Reading side-chain substitutions at an antibody interface

The starting design is an antibody Fv modelled against the strands and loops of a Roseobacteraceae protein annotated as an MHC class I heavy chain, possibly a single domain of it. All structures and binding outcomes here are computational estimates, and none has been measured.

Target: MSAEWINIQIMECEDVVGRAVTVFRQSDGTHQRYVLGNGRKVEANADGTFVIPESATELRVMGI

Starting design: VH: EVQLLESGGGLVQPGGSLRLSCAASGFTFSKYGMSWVRQAPGKGLELVSDIKLKLLNYATYYSDSVKDRFTISRDDSKNTLYLQMNSLRAEDTAVYYCTVIKGWYFDYWGQGTLVTVSS VL: DIQLTQSPSSLSASVGDRVTITCRASQSGSGSNRNPVHWYQQKPGKAPKLLIYRVSNLESGVPSRFSGSGSGTDFTLTISSLQPEDFATYYCQHNQGNKFTFGGGTKVEIK

Co-folded model of the target and the binder:
């Protein structure tokens, strides 16, 4: 049985030029992480903003 | 129609405290980040603090000039934003605006409430 | 940190004139070349009001005589035919990471 990550929150975000990006908060029962729809990593900042490390793309939540 | 109505400003001595409130209506308050922006008499605009949504654990930002003295908070059940201001100084004298954050800019602004810190 | 410099700091113009206000970012770090600016109008005694977001998009209800342009470190706000109600101070704003930064403002007076 493989480890399973489930979506516990879906956040509609926007980059600086207005492009929509969906960020998923996931849990495996013990840990949490943030990812894009394709599974690529997203990092949360302490102030609740996000960055996509691979492209240095800054994201802010637009509301849900 | 979006409305933001600030209150709680007034005259206070240095070292004193004030609590500002901003009553919001006309939009889904809990879906937006909120902020306080201030403007000293005859001066420009300065971000004071902002607060994120519940799903972001109400994460906050404070400018260096107010950090550890001011506390931003929100009550989503009352559609109200707050700013607790402690240890006030003369340089805190300003009009304080309540604003709605839409991603990267300030979409709506209240009329402002004046805070005067003077001996 | 990136500062925003607006120029001129003030100007006087006649009704019907074309007015151009500039906003310049102090450095060209990778984020600064891609971070658009937003523009606000503040009439005397009133709160600021959003005019233009993401460089060139007019907020709802903003007259078409207002336009914005620019890229990189240099951005402009243009009023194509100045009207008496355009007497105001104009501010630019951008973000660097988690910081919202305002320009110093440009005061526009009508002769």
């Amino acid at each position: 049985m493989s480890a399973e990550w489930i979506n516990i929150q879906i956040m509609e975000c926007e980059d600086v030029v207005g492009r929509a990006v969906t960020v998923f908060r996931q849990s495996d029962g013990t840990h949490q992480r943030y990812v894009l729809g394709n599974g690529r990593k997203v990092e949360a900042n302490a102030d609740g903003t996000f960055v996509i490390p691979e492209s240095a793309t800054e994201l802010r939540v637009m509301g849900i | 129609e979006v409305q933001l109505l600030e209150s709680g400003g007034g005259l206070v001595q240095p070292g004193g405290s004030l609590r500002l409130s901003c009553a919001a209506s006309g939009f889904t308050f809990s879906k937006y980040g909120m902020s306080w922006v201030r403007q000293a008499p005859g001066k420009g605009l300065e971000l004071v603090s902002d607060i994120k949504l519940k799903l972001l654990n109400y994460a906050t930002y404070y400018s260096d000039s107010v950090k550890d003295r001011f506390t931003i908070s929100r009550d989503d059940s009352k559609n109200t934003l707050y700013l607790q201001m402690n240890s006030l100084r003369a340089e805190d004298t300003a009009v304080y605006y309540c604003t709605v954050i839409k991603g990267w800019y300030f979409d709506y602004w209240g009329q402002g409430t004046l805070v005067t810190v003077s001996s | 940190d990136i500062q925003l410099t607006q120029s001129p700091s003030s100007l006087s113009a006649s009704v019907g004139d074309r007015v151009t206000i500039t906003c310049r970012a102090s450095q060209s770090g990778s984020g600064s070349n891609r971070n658009p600016v937003h523009w606000y109008q503040q009439k005397p005694g009133k709160a600021p009001k959003l005019l233009i977001y993401r460089v060139s998009n007019l907020e709802s209800g903003v007259p078409s005589r207002f336009s914005g342009s620019g890229s990189g470190t240099d951005f402009t706000l243009t009023i194509s035919s100045l009207q008496p109600e355009d007497f105001a101070t104009y501010y630019c704003q951008h973000n660097q990471g988690n910081k919202f930064t305002f320009g110093g403002g440009t005061k526009v007076e009508i002769k």

Numbering is sequential along each chain, and heavy-chain and light-chain always refer to the antibody. Heavy-chain W104 lies across target E14–V16 and E58–R60. CDR-H2 reaches target Q9, M11, D47, G48, F50 and V61, while the light chain meets E14, V16–G18, D47, E58 and R60. Each candidate is compared with the incumbent, the best design so far.

Q: Light-chain N98, in CDR-L3, hydrogen-bonds to target D47. Does predicted binding go down after N98->H?

A: Yes, it goes down. No reliable pose emerges; the bulkier ring may be unable to reproduce the amide's hydrogen bond.

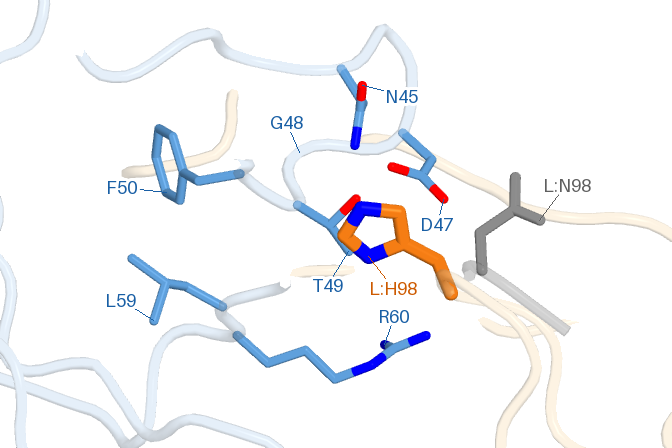
Light-chain N98->H, overlaid on the earlier pose near target D47 and T49, with the old side chain gray, the new orange and target residues blue. The close-ups each come from a single predicted structure, whose polar contacts are dashed; some don't hold up in repeat predictions, and the text doesn't count them.

Q: Heavy-chain L55 touches target Q9 and M11, heavy-chain W104 spans two target segments, and light-chain N98 bonds to target D47. Is a candidate combining L55->R, W104->L and N98->W predicted to bind better or worse?

A: Worse, with an uncertain pose. Losing the broad indole is a plausible cause, but the three effects cannot be separated.

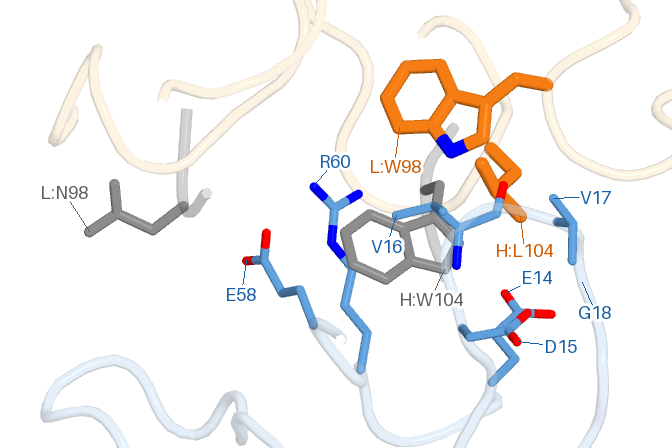
Heavy-chain W104->L and light-chain N98->W with target E14–G18, E58 and R60.

Q: Light-chain R54, in CDR-L2, forms a salt bridge with target E14 and hydrogen-bonds to the V17 backbone. Does R54->Q make the binder stickier in the model?

A: No, less sticky, and its placement is unresolved. Neutral glutamine cannot form the salt bridge, which probably matters.

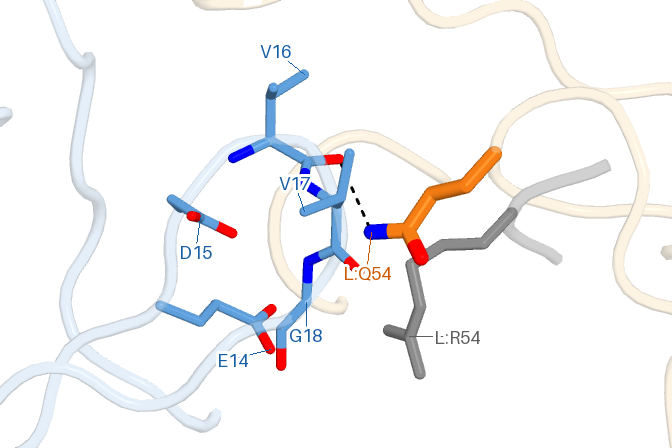
Light-chain R54->Q beside target E14–G18.

Q: Light-chain R54 also rests against target V17 and G18. Might R54->N be expected to bind more poorly?

A: Yes, poorer binding is expected, again without a dependable pose. Both amides lack arginine's charge and reach, so either loss could be responsible.

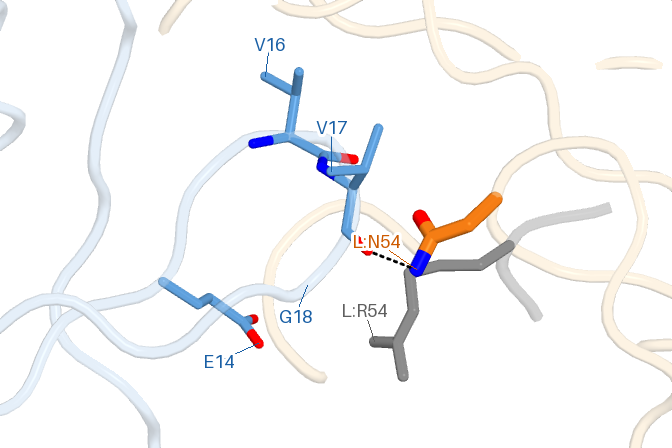
Light-chain R54->N beside target E14 and V16–G18.

Q: Heavy-chain W104, in CDR-H3, hydrogen-bonds to the backbone of target E14 and D15 while covering V16 and E58–R60. Does W104->Y improve predicted recognition?

A: No, it worsens, and no convincing pose is found. Aromaticity alone seems insufficient: tyrosine is smaller and places its hydrogen-bond donor differently.

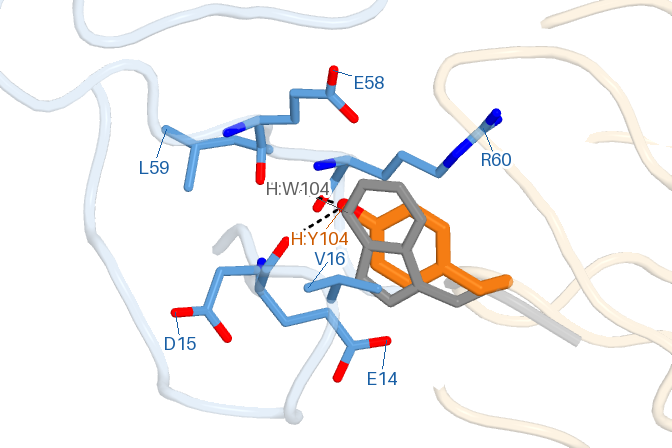
Heavy-chain W104->Y among target E14–V16 and E58–R60.

Q: Heavy-chain A59, in CDR-H2, sits against target D47. Does A59->D lower predicted binding?

A: Yes, it drops. The pose is uncertain, but two neighbouring carboxylates would probably repel.

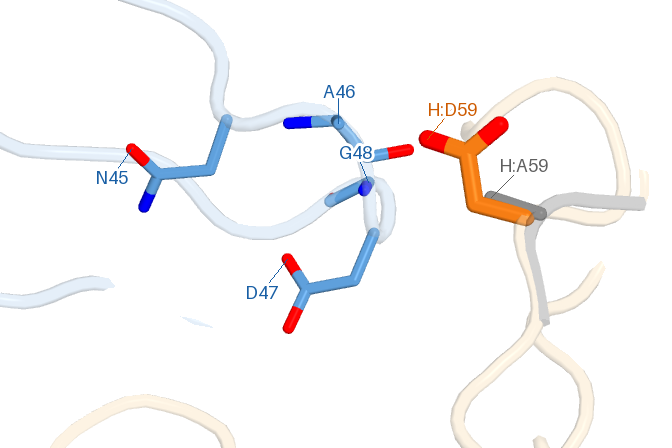
Heavy-chain A59->D, overlaid on the earlier pose near target N45–G48.

Q: Heavy-chain K52 touches target D47 and hydrogen-bonds to its backbone, but lies near the positive R60. Would K52->G be expected to bind better or worse?

A: Worse, with no settled pose. Any relief from repulsion is apparently outweighed by losing the D47 contact or loosening CDR-H2.

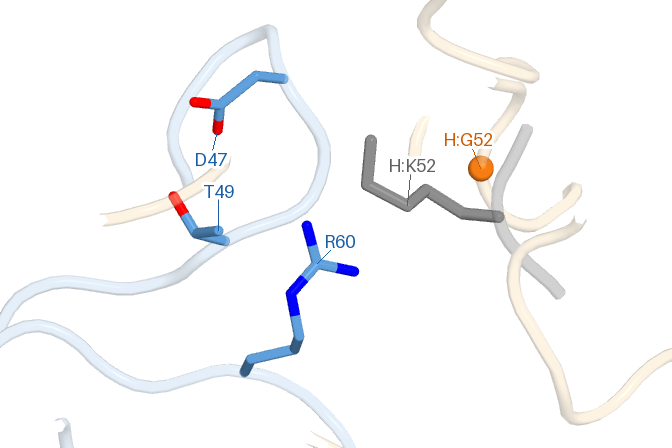
Heavy-chain K52->G near target D47, T49 and R60.

Q: Heavy-chain L53, in CDR-H2, has no consistent target contact. Is L53->R predicted to be stickier?

A: No, less sticky, and the model cannot place it reliably. Contacts do not explain this; leucine may support the loop's shape.

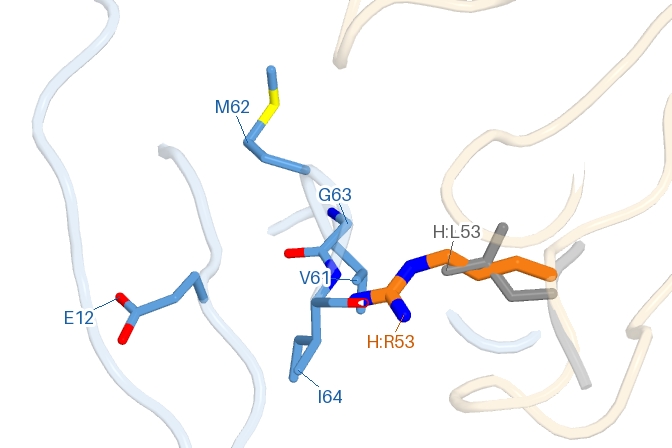
Heavy-chain L53->R, overlaid on the earlier pose near target E12 and V61–I64.

Q: Heavy-chain Y32 has no lasting contact, heavy-chain G103 grazes target R60 and M62, and light-chain F100 leans on R60. Might Y32->I, G103->R and F100->L together bind more poorly?

A: Yes, weaker binding is expected, with the pose in doubt. Arginine could crowd and repel target R60, though no substitution is tested alone.

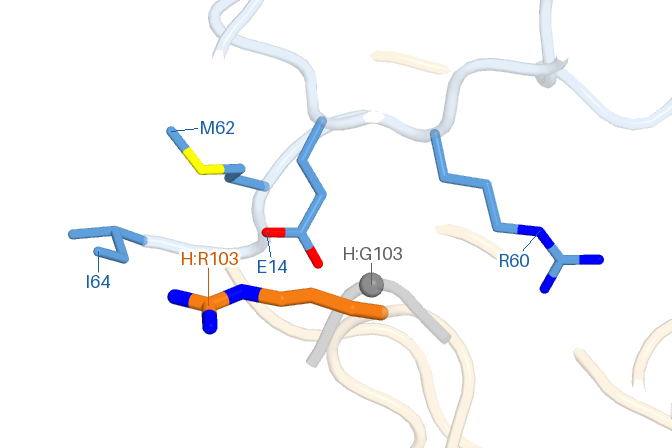
Heavy-chain G103->R near target E14, R60, M62 and I64.

Q: Light-chain Q96, in CDR-L3, makes no regular contact with the target. Does Q96->R improve computed recognition?

A: Yes, greatly, and this candidate becomes the incumbent. The arginine only brushes target E58, so favourable charge may help, but direct contact hardly explains so large a gain. Elsewhere, the heavy-chain L55 backbone gains a hydrogen bond to target R25, while light-chain R54 loses its bond to V17.

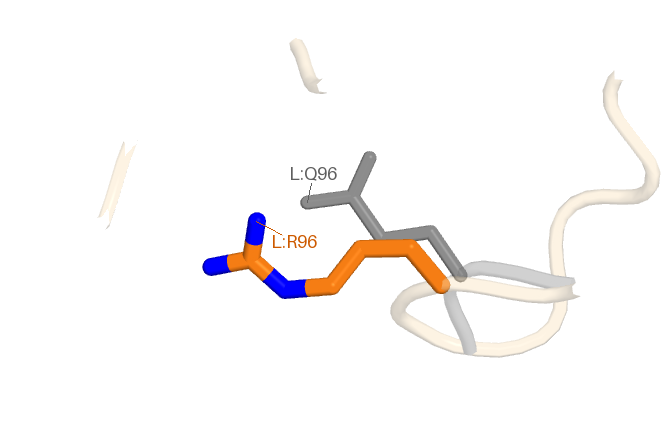
Light-chain Q96->R, with no target residue close enough to be drawn.

Q: Heavy-chain A59 still touches target D47. Does predicted binding go down with A59->Y?

A: Yes, sharply. Tyrosine touches target A46, D47 and G48, but heavy-chain K52 loses its packing on D47, and heavy-chain L55 and W104 lose hydrogen bonds to target R25 and E14. Taken with the aspartate result, this suggests a position suited to something small and neutral.

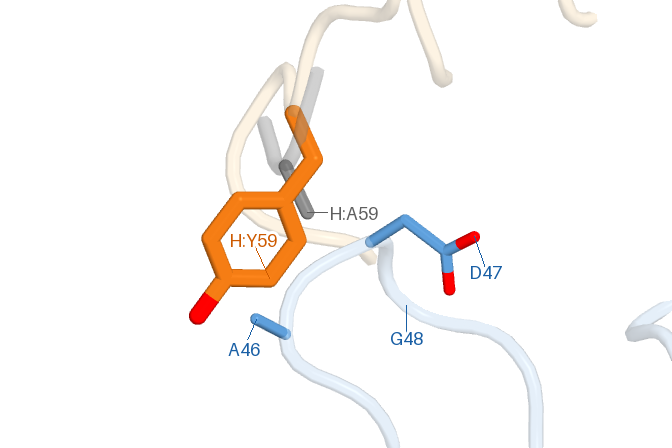
Heavy-chain A59->Y beside target A46–G48.

Q: Heavy-chain N57, in CDR-H2, has no persistent target contact. Is N57->F predicted to bind better or worse?

A: Much better, and it joins light-chain R96 in the incumbent. The ring lies against target R25, plausibly benefiting from a cation–π interaction. The heavy-chain G103 backbone now bonds to target R60, heavy-chain W104 reaches M62 while giving up its E14 bond, and light-chain R54 regains its V17 bond.

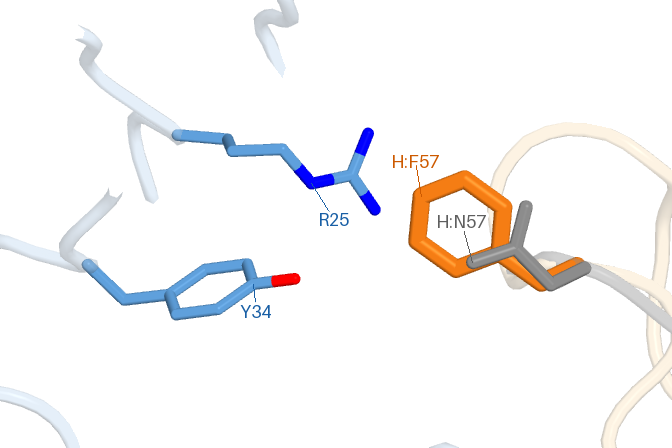
Heavy-chain N57->F with target R25 and Y34.

Q: In the heavy chain, K31 contacts target I64, F57 rests on target R25, and the G103 backbone bonds to target R60. Do K31->I, F57->Q and G103->F together make the modelled binder stickier?

A: No, far less sticky, with no trustworthy pose. Removing the helpful ring and crowding position 103 are both plausible, unseparated causes.

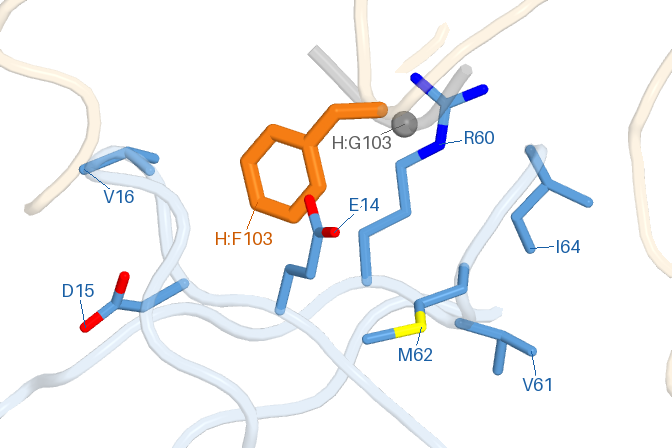
Heavy-chain G103->F near target E14–V16, R60–M62 and I64.

Q: Light-chain F100, in CDR-L3, now only skims target R60. Might F100->W be expected to bind more poorly?

A: No, binding should be similar, and the incumbent stays. Tryptophan makes no stable target contact. Light-chain N95 gains a bond to target R60 while heavy-chain G103 loses one, among other shifts that may cancel out.

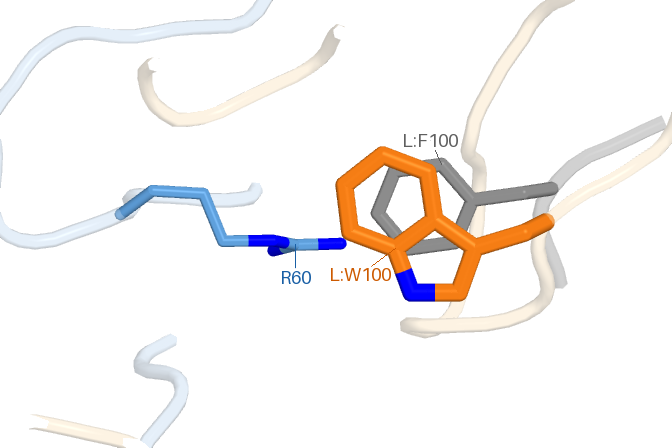
Light-chain F100->W near target R60.

Q: Heavy-chain L55 contacts target Q9, M11, R25 and I64; light-chain R54 holds target E14, V17 and G18; and the light-chain G97 backbone bonds to target E58 and R60. Do L55->P, R54->K and G97->D together improve predicted recognition?

A: No, it worsens greatly. Proline retains only I64, lysine keeps only the E14 salt bridge, and aspartate loses the R60 bond while bringing negative charge near E58. Any of these could contribute.

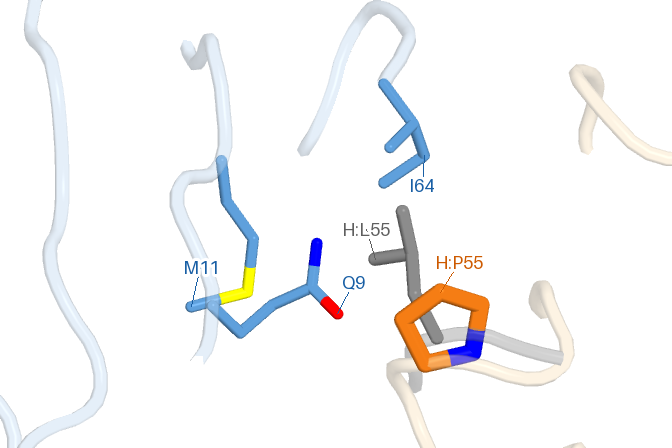
Heavy-chain L55->P with target Q9, M11 and I64.

Q: Heavy-chain L53 now touches target I64. Does L53->I reduce predicted binding?

A: Yes, steeply. That contact disappears, along with the bond from heavy-chain K31 to target I64 and the salt bridge from light-chain R54 to target E14. Since arginine also fared worse, leucine's particular shape may matter for positioning the loop.

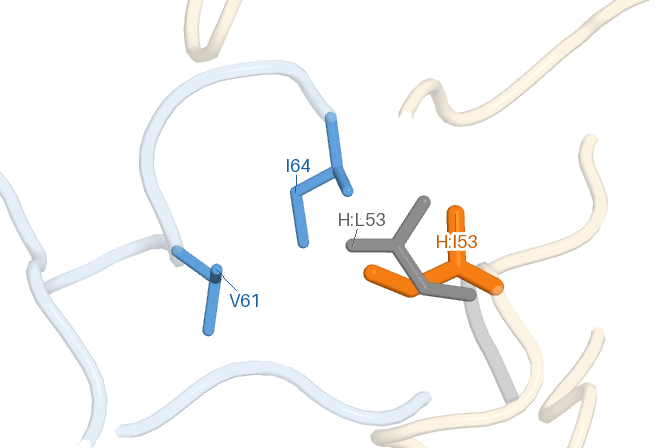
Heavy-chain L53->I near target V61 and I64.

Q: Heavy-chain Y32 now touches target G63, heavy-chain L56 meets target F50 and V61, and light-chain F100 grazes target R60. Is a candidate with Y32->S, L56->V and F100->W expected to bind better or worse?

A: Better, and all three are kept. Valine sits on target G48 and F50, while serine and tryptophan make no steady contact. Light-chain R96 forms a salt bridge with target E58, and heavy-chain K31 shifts from I64 to G63. F100->W alone changed little, which suggests the heavy-chain substitutions contribute, but neither is isolated.

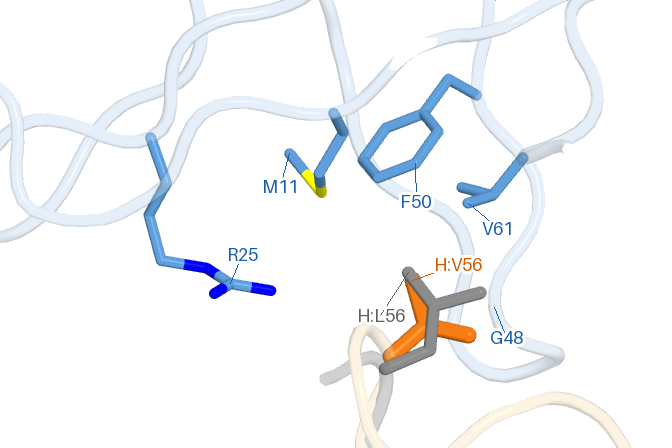
Heavy-chain L56->V near target G48, F50 and V61.

This last candidate is the overall best, with a confidently modelled interface and far better predicted binding than the start. It carries heavy-chain Y32->S, L56->V and N57->F, and light-chain Q96->R and F100->W.

Final design: VH: EVQLLESGGGLVQPGGSLRLSCAASGFTFSKSGMSWVRQAPGKGLELVSDIKLKLVFYATYYSDSVKDRFTISRDDSKNTLYLQMNSLRAEDTAVYYCTVIKGWYFDYWGQGTLVTVSS VL: DIQLTQSPSSLSASVGDRVTITCRASQSGSGSNRNPVHWYQQKPGKAPKLLIYRVSNLESGVPSRFSGSGSGTDFTLTISSLQPEDFATYYCQHNRGNKWTFGGGTKVEIK

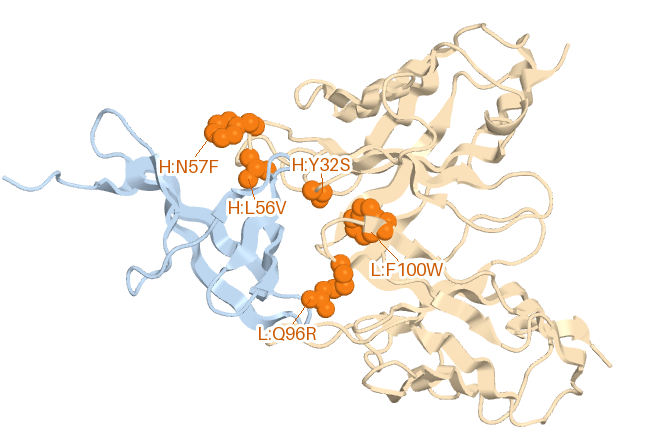
The final complex, with the target pale blue, the binder pale orange and side chains that differ from the start as orange spheres.

For this target, the predictions favor tryptophan at heavy-chain 104, bridging target D15–V16 and E58–R60, and phenylalanine at heavy-chain 57 against target R25. They favor arginine at light-chain 96, near target E58, and at light-chain 54, along target V17–G18. Around target D47, they prefer heavy-chain K52 and light-chain N98 as hydrogen-bond donors, with a small, neutral residue at heavy-chain 59. Aliphatic residues at heavy-chain 55 and 56 cover target Q9, G48 and F50, and leucine is preferred at heavy-chain 53.

The predictions discourage shrinking heavy-chain W104, replacing light-chain R54 with a neutral amide, and putting acid or bulk at heavy-chain 59. Glycine also looks safer at heavy-chain 103 and light-chain 97, though that evidence comes only from combined substitutions.